The target was the head decoration protein from Hyphomicrobiales.

Target sequence: MTTLNEGRHPGEAVMTEANGNRSRESLTIAAEQTIEANTILAKRAVAADVVATPSAAVGNTASAGTVAMGTPPVTSKVKDGRYKGIAVTATTVSWEDPDGKEIGVSTHGTEFSKGGVKFTITAGGSANVAGDEFYIDVAADAEDFEHIAYAVADGLPIGGIAIYPATTGASETAKIAAIVRDAEVNGHCIAWPAGITAAQKADATQELAAIGIIVRN

Starting minibinder: SRRGEFRRLGDLLGLSPEEFEEYLREALADDEDDLSPDELAIAVFIFMRKAARGSPKRKRYFEIFLAYVRKHGAENFDMEAFLRELREQIRRQ

Predicted starting complex, target first:
């Protein structure tokens, strides 16, 4: 059903942008989204296209635990880079994501699914000792990203600002034009996430500046 | 209290008040007081690992913690004994 109400106009936040539309890209919007024009978009890897490679440090206890990736091995919240686990006890491993954030403690034999990775450490014939290291190397193809409305709680990087609205159903994606670099935007025209604080806006504004999008107020 | 023990650890590590609060929040969920020795060892591990990021000095202290756990076992972890060992190791260096 097409609404007849005057909503946000496409591109109304854009003040200046690089010549030849070099500031714009066609971005994939994930399924089950309702995106207004001028919404900040968060970028996430399409889980099916991500490679997650487990390994262990050479100096680890011989015949100890082995990381076995789950199915699927990652979720949409996965971060590109190295997840690092360090054993604390014979059967527990403390994990950090690629940004150094503590994401939880795995127990051998129990599936761990936090921070965007899913795995089980299978116990070996020998117990691990404190300091044994495990790795999960995540390689997300830069071309295999999708986008959702930015929300601070998601912890996902900003990928751009939607020019056009999009509504996607279950198992449906859409491509829309978005500002992704080299532009100035009117902060009063941005469709900010509901409930965002002034401090959070400042952080998001700084993140936008880092990718080349300057917010003017 | 557990917070007091971690305060003393933070002081030995040279943490700022902001660092202390951040790392404690990641190490202890909701100020749990009834941790078993191995649960306490895990909490200390998380706290010291976070503190060690980007600090060669604090990384050496983290290695002392790992050696302590290897020697005594996490199931026998004694926070007061560990703090004494850490202080002694710092003094020798």
């Amino acid at each position: 059903m097409t609404t007849l109400n005057e909503g946000r106009h496409p591109g109304e936040a854009v003040m200046t942008e690089a010549n030849g539309n070099r500031s714009r890209e066609s971005l994939t919007i994930a399924a089950e989204q309702t995106i207004e024009a001028n919404t900040i978009l968060a970028k996430r890897a399409v889980a099916a296209d991500v490679v997650a490679t487990p390994s262990a440090a050479v100096g680890n206890t011989a015949s100890a635990g082995t990381v076995a990736m789950g199915t699927p091995p990652v979720t949409s919240k996965v971060k590109d880079g190295r997840y690092k686990g360090i054993a604390v006890t014979a059967t527990t491993v403390s994990w950090e994501d690629p940004d150094g954030k503590e994401i939880g403690v795995s127990t051998h034999g129990t599936e761990f699914s936090k921070g965007g990775v899913k795995f089980t450490i299978t116990a070996g014939g020998s117990a691990n000792v404190a300091g044994d290291e495990f790795y999960i190397d995540v390689a997300a193809d830069a071309e295999d990203f999708e986008h959702i409305a930015y929300a601070v709680a998601d912890g996902l990087p900003i990928g751009g600002i939607a020019i056009y609205p999009a509504t996607t159903g279950a198992s449906e994606t859409a491509k829309i034009a978005a500002i992704v670099r080299d532009a100035e935007v009117n902060g009063h025209c941005i469709a900010w996430p509901a409930g965002i604080t002034a401090a959070q806006k400042a952080d998001a504004t700084q993140e936008l500046a880092a990718i080349g999008i300057i917010v003017r107020n | 209290s557990r917070r007091g023990e971690f305060r003393r650890l933070g002081d030995l590590l040279g943490l700022s008040p902001e660092e202390f609060e951040e790392y404690l929040r990641e190490a202890l969920a909701d100020d749990e007081d009834d941790l078993s020795p191995d649960e306490l060892a895990i909490a200390v591990f998380i706290f010291m690992r976070k503190a060690a990021r980007g600090s060669p000095k604090r990384k050496r202290y983290f290695e002392i913690f790992l050696a302590y756990v290897r020697k005594h076992g996490a199931e026998n972890f004694d926070m007061e004994a560990f703090l004494r060992e850490l202080r002694e190791q710092i003094r020798r260096q």

All structures here were modelled, and every effect on binding was a computational judgment of the modelled interface rather than a measurement.

The first variant put glutamate in place of the binder's Ile46, which lay against the target's Glu102, and arginine in place of Lys50, which grazed Glu96 and Gly100. Predicted affinity decreased, leaving the starting design as the reference. Arg50 formed a salt bridge with Glu102 and Glu46 hydrogen-bonded to Ser94, but Glu46 also brought its negative charge close to Glu102. That repulsion may have outweighed the gains, particularly as the binder's Arg49 lost its hold on the target's Ile86 and Lys84 backbone.

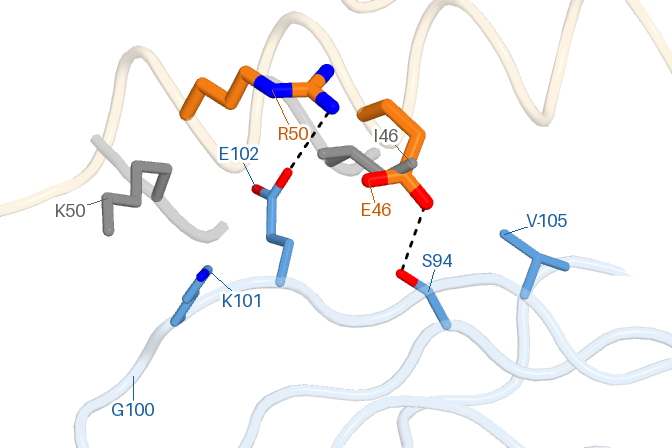
Glutamate at 46 and arginine at 50 near the target's Ser94 and Glu102, with old side chains gray, new ones orange and target residues blue. In every panel, a dashed line is a polar contact in that particular model; only those that persist from model to model count as bonds in the text.

Next came leucine in place of Ala41, on the binder's third helix, where the methyl group scarcely reached the target's Val88. This variant was predicted to bind better and became the reference. Leu41 packed against Val88, while the binder's Ile42 switched from Val88 to Val105. The longer side chain probably filled out a hydrophobic contact that alanine was too short to make.

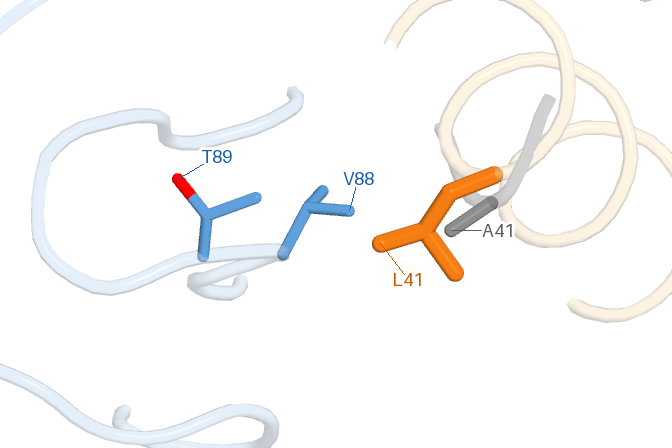
Leucine in place of Ala41, beside the target's Val88 and Thr89.

Lysine in place of Arg53, by then only loosely touching the target's Glu96, Asp99 and Gly100, was paired with asparagine in place of Val69, which rested on Ala130 from the fourth helix. Predicted affinity increased, and both replacements joined Leu41 in the reference. Lys53 made a salt bridge with Glu96 and a hydrogen bond to the Gly100 backbone, whereas Asn69 only brushed the target. A better-placed positive charge was a plausible explanation, though neither replacement was tested alone.

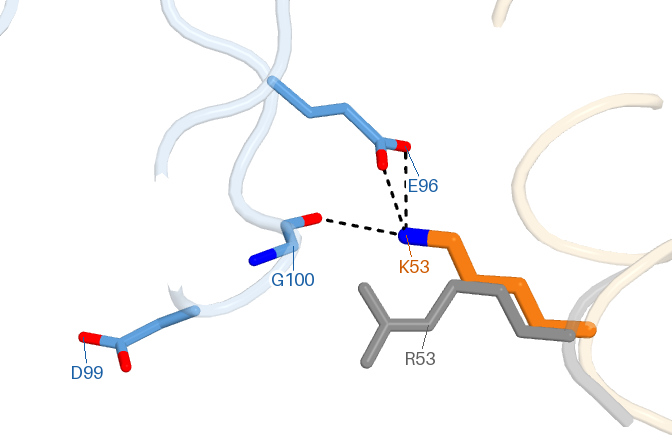
Lysine in place of Arg53, with the target's Glu96, Asp99 and Gly100.

The binder's Arg49 hydrogen-bonded to the backbone of the target's Lys84 and Ser94, lay against Ile86 and formed a salt bridge with Glu96. One variant had leucine in its place, along with valine in place of Phe62, which skimmed Ile86. It was predicted to bind far worse, and no reliable complex emerged. Leucine could supply neither the charge nor the side-chain hydrogen bonds, a likely cause, although the smaller residue at 62 may have contributed.

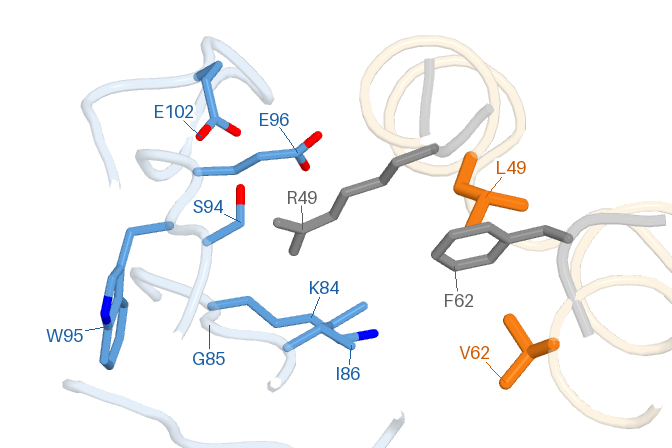
Leucine at 49 and valine at 62, laid onto the reference pose near the target's Lys84, Ile86, Ser94 and Glu96.

Valine was then tried in place of Ala74, a binder loop residue resting on the target's Thr89. Predicted affinity fell. Valine touched the same threonine, so the contacts did not explain the decrease.

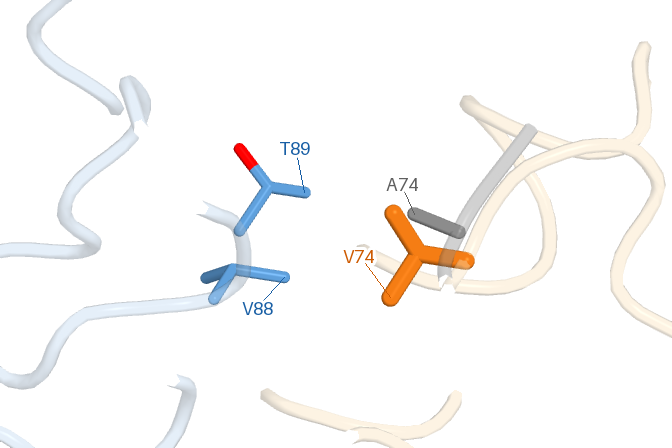
Valine in place of Ala74, near the target's Val88 and Thr89.

Another variant carried tyrosine in place of Ile42, the binder's contact with the target's Val105. It brought a large decrease in predicted affinity. Tyr42 lay against Val88 instead and hydrogen-bonded to Thr92, while the binder's Glu26 lost touch with the target's Glu102. The ring may have been too bulky to fit without disturbing the surrounding interface.

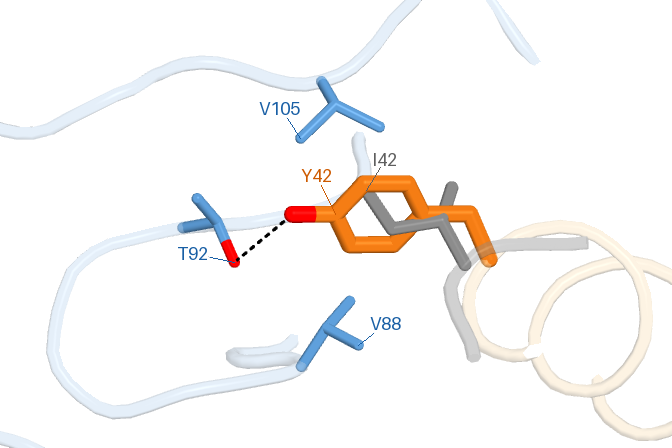
Tyrosine in place of Ile42, among the target's Val88, Thr92 and Val105.

Valine in place of Ile46, which leaned on the target's Glu102, came together with methionine in place of Lys50, at the fringe of Glu96 and Gly100. The pair was predicted to bind much worse. Val46 still touched Glu102, Met50 found no stable partner, and the binder's Glu26 again lost its contact. New contacts from the binder's Phe45 and Asn69 did not compensate. Removing a positive charge beside an acidic patch may have been costly, as may shortening residue 46.

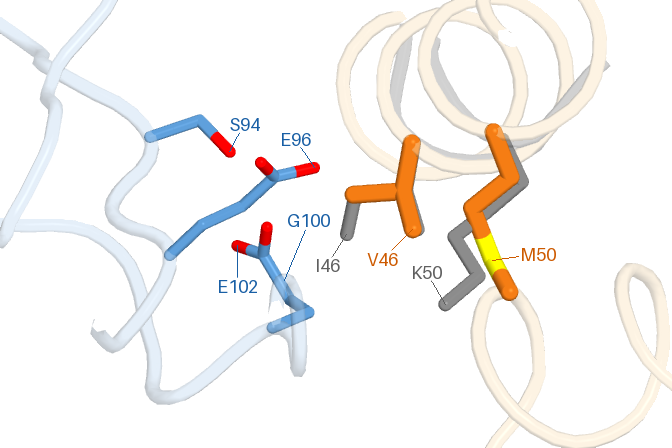
Valine at 46 and methionine at 50, with the target's Glu96, Gly100 and Glu102.

Proline was put in place of Arg49, the binder's link to the target's Lys84, Ile86, Ser94 and Glu96. Predicted affinity dropped steeply, and the binder could not be placed with confidence. This single replacement suggested that the position mattered in its own right, but proline can also distort a helix, so the lost arginine contacts may not have been the only cause.

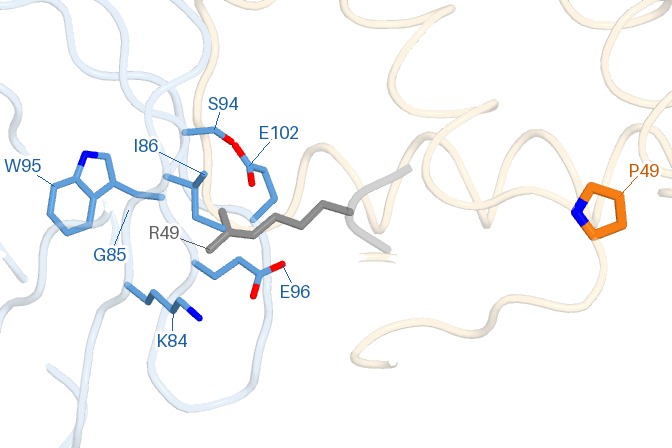
Proline at 49, laid onto the reference pose near the target's Lys84, Ile86, Ser94 and Glu96.

On the fourth helix, serine went in place of Arg70, which lay along the target's Val129 and Ala130 and hydrogen-bonded to the Ala130 backbone. The variant was predicted to bind far worse. Ser70 hardly reached either residue. Arginine presumably suited this target loop because its long chain offered a packing surface as well as a hydrogen-bond donor.

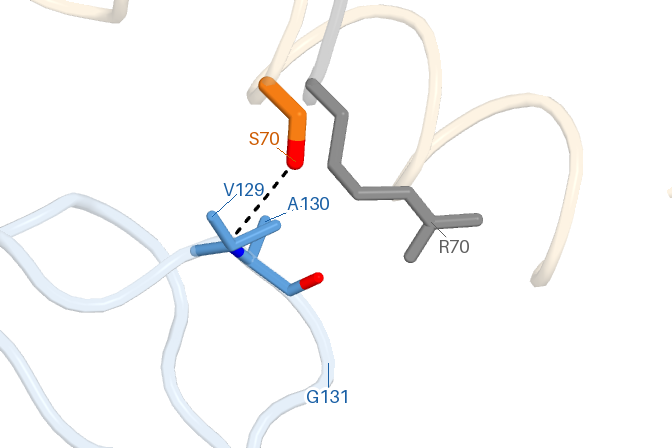
Serine in place of Arg70, facing the target's Val129, Ala130 and Gly131.

The binder's Phe45 covered the target's Ile86, Val88 and Ser94, one helical turn from Arg49 and its bonds to Glu96 and the target backbone. With glutamine in place of Phe45 and valine in place of Arg49, predicted affinity decreased sharply. The model gave no dependable arrangement of the two chains. Losing both the ring and the arginine probably stripped the centre of the interface, though their shares could not be separated.

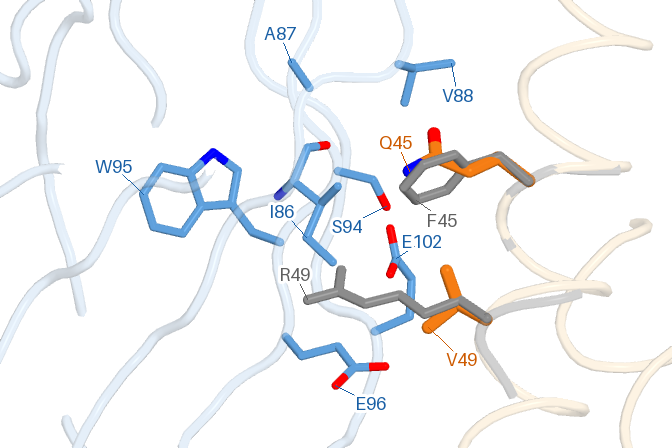
Glutamine at 45 and valine at 49, laid onto the reference pose by the target's Ile86, Val88, Ser94 and Glu96.

The same two contacts were changed again, with leucine in place of Phe45 and glutamine in place of Arg49. This variant too was predicted to bind far worse, and its placement was uncertain. Leucine kept the hydrophobic character and glutamine could donate hydrogen bonds, so the result suggested a more specific need for a flat ring, for arginine's reach and charge, or for both.

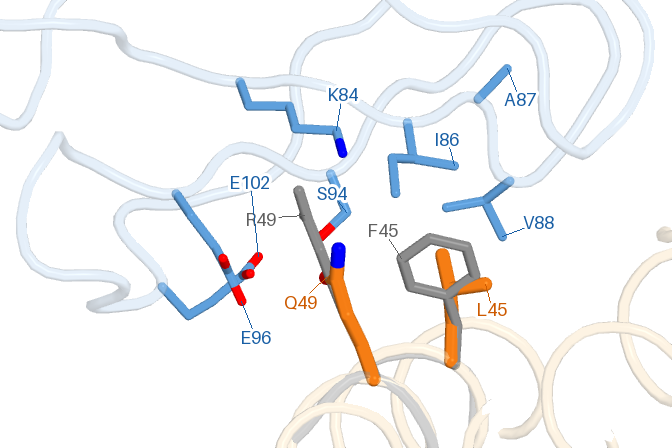
Leucine at 45 and glutamine at 49, laid onto the reference pose by the target's Ile86, Val88, Ser94 and Glu96.

Phenylalanine in place of Lys53, which bonded to the target's Glu96 and Gly100, was combined with glutamine in place of Leu66, which sat on Ala130 and Gly131. Predicted affinity decreased. Phe53 settled against Asp99, Gly100 and Lys101 without a salt bridge, and Gln66 left its loop contacts and merely grazed Ile86. The binder's Arg70 also lost Val129 and its hydrogen bond to Ala130. New packing by binder residues 38, 42 and 46 apparently could not offset these losses.

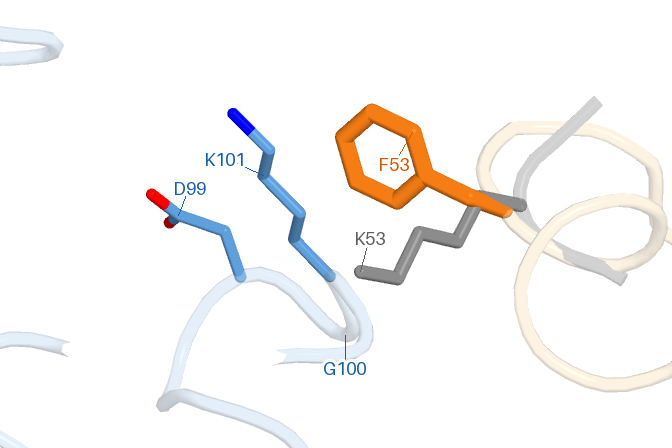
Phenylalanine in place of Lys53 by the target's Asp99, Gly100 and Lys101, with the old binder laid onto the new pose.

Histidine was tried alone in place of Phe45, the ring over the target's Ile86, Val88 and Ser94. The variant was predicted to bind better, and His45 was carried into the reference. It kept Ile86 and Val88 but gave up Ser94, while the binder's Phe62 now packed against Ile86. The smaller ring may have preserved a flat contact while letting the fourth helix settle closer.

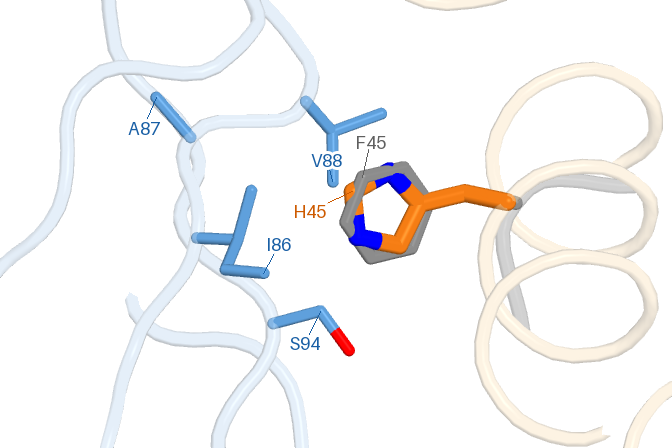
Histidine in place of Phe45, over the target's Ile86, Val88 and Ser94.

Threonine was put in place of Ile42, which still lay against the target's Val105. Predicted affinity was essentially unchanged, and the reference kept isoleucine. Thr42 touched Val88 and Val105 only lightly. Elsewhere in the binder, Asn69 gained contacts with the target's Ala130 and Val88 backbone, and Ala74 lost Thr89. These shifts may have balanced, and position 42 seemed to tolerate a smaller residue more readily than a larger one.

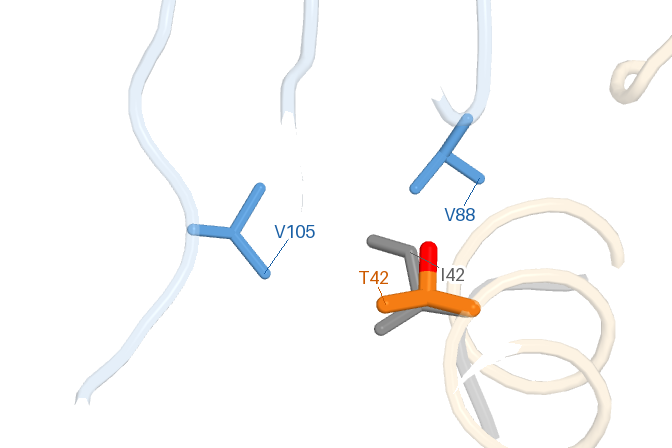
Threonine in place of Ile42, with the target's Val88 and Val105.

Leucine in place of Phe62, now resting on the target's Ile86, accompanied methionine in place of Arg70, the partner of Val129 and Ala130. A large decrease in predicted affinity followed, with no trustworthy binding mode. Methionine was long but, like the short serine earlier, probably could not reproduce arginine's bond to the target backbone. The missing ring at 62 may have added to the cost.

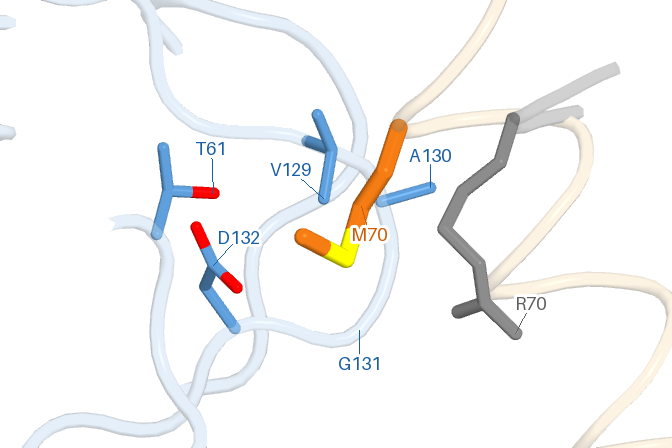
Methionine at 70, laid onto the reference pose near the target's Val129, Ala130 and Gly131.

Phenylalanine in place of Leu41, which lay on the target's Val88, was tested with tyrosine in place of Lys50, which just brushed Gly100. The variant was predicted to bind much worse, and the model did not settle on a position for it. Crowding at Val88 or the loss of lysine's charge could have been responsible, but there were no reliable contacts to decide between them.

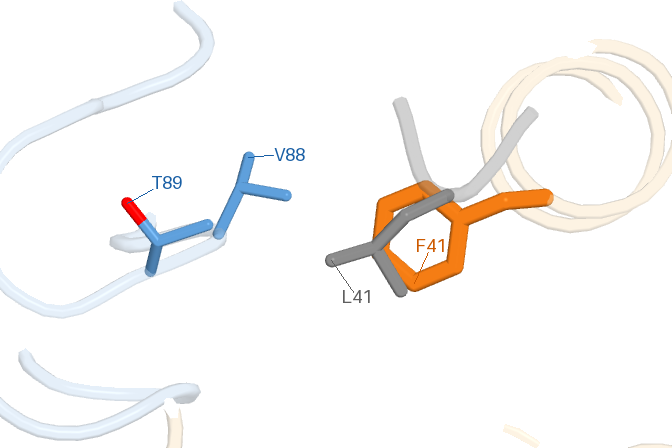
Phenylalanine at 41, laid onto the reference pose beside the target's Val88 and Thr89.

The best design overall carried Leu41, His45, Lys53 and Asn69. It had a confidently modelled interface and was predicted to bind far better than the starting design.

Final sequence: SRRGEFRRLGDLLGLSPEEFEEYLREALADDEDDLSPDELLIAVHIFMRKAAKGSPKRKRYFEIFLAYNRKHGAENFDMEAFLRELREQIRRQ

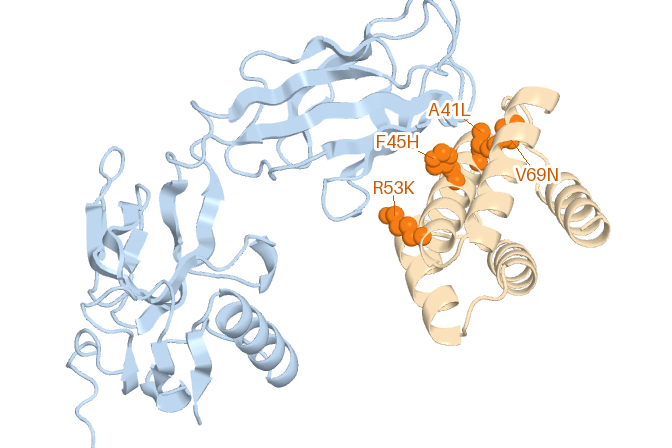
The final complex, with the target pale blue, the binder pale orange and the side chains that differ from the start as orange spheres.

Taken together, the predictions favored moderately sized side chains over the target's hydrophobic Ile86 and Val88: leucine at binder position 41 and histidine at 45, with Phe62 alongside. Toward the target's Glu96 they favored positive charge, with Lys53 and especially Arg49, which also bonded to the exposed backbone and was never replaced without a large predicted loss. On the target's loop from Val129 to Gly131, they favored Arg70 for its reach and backbone hydrogen bond, with Leu66 packing nearby.

The predictions argued against a large aromatic residue at binder position 42 and against enlarging Ala74 to valine. Less firmly, because the replacements came in pairs, they also disfavored an acid at 46 beside the target's Glu102, uncharged residues at 50 or 53, phenylalanine at 41 and smaller side chains at 62.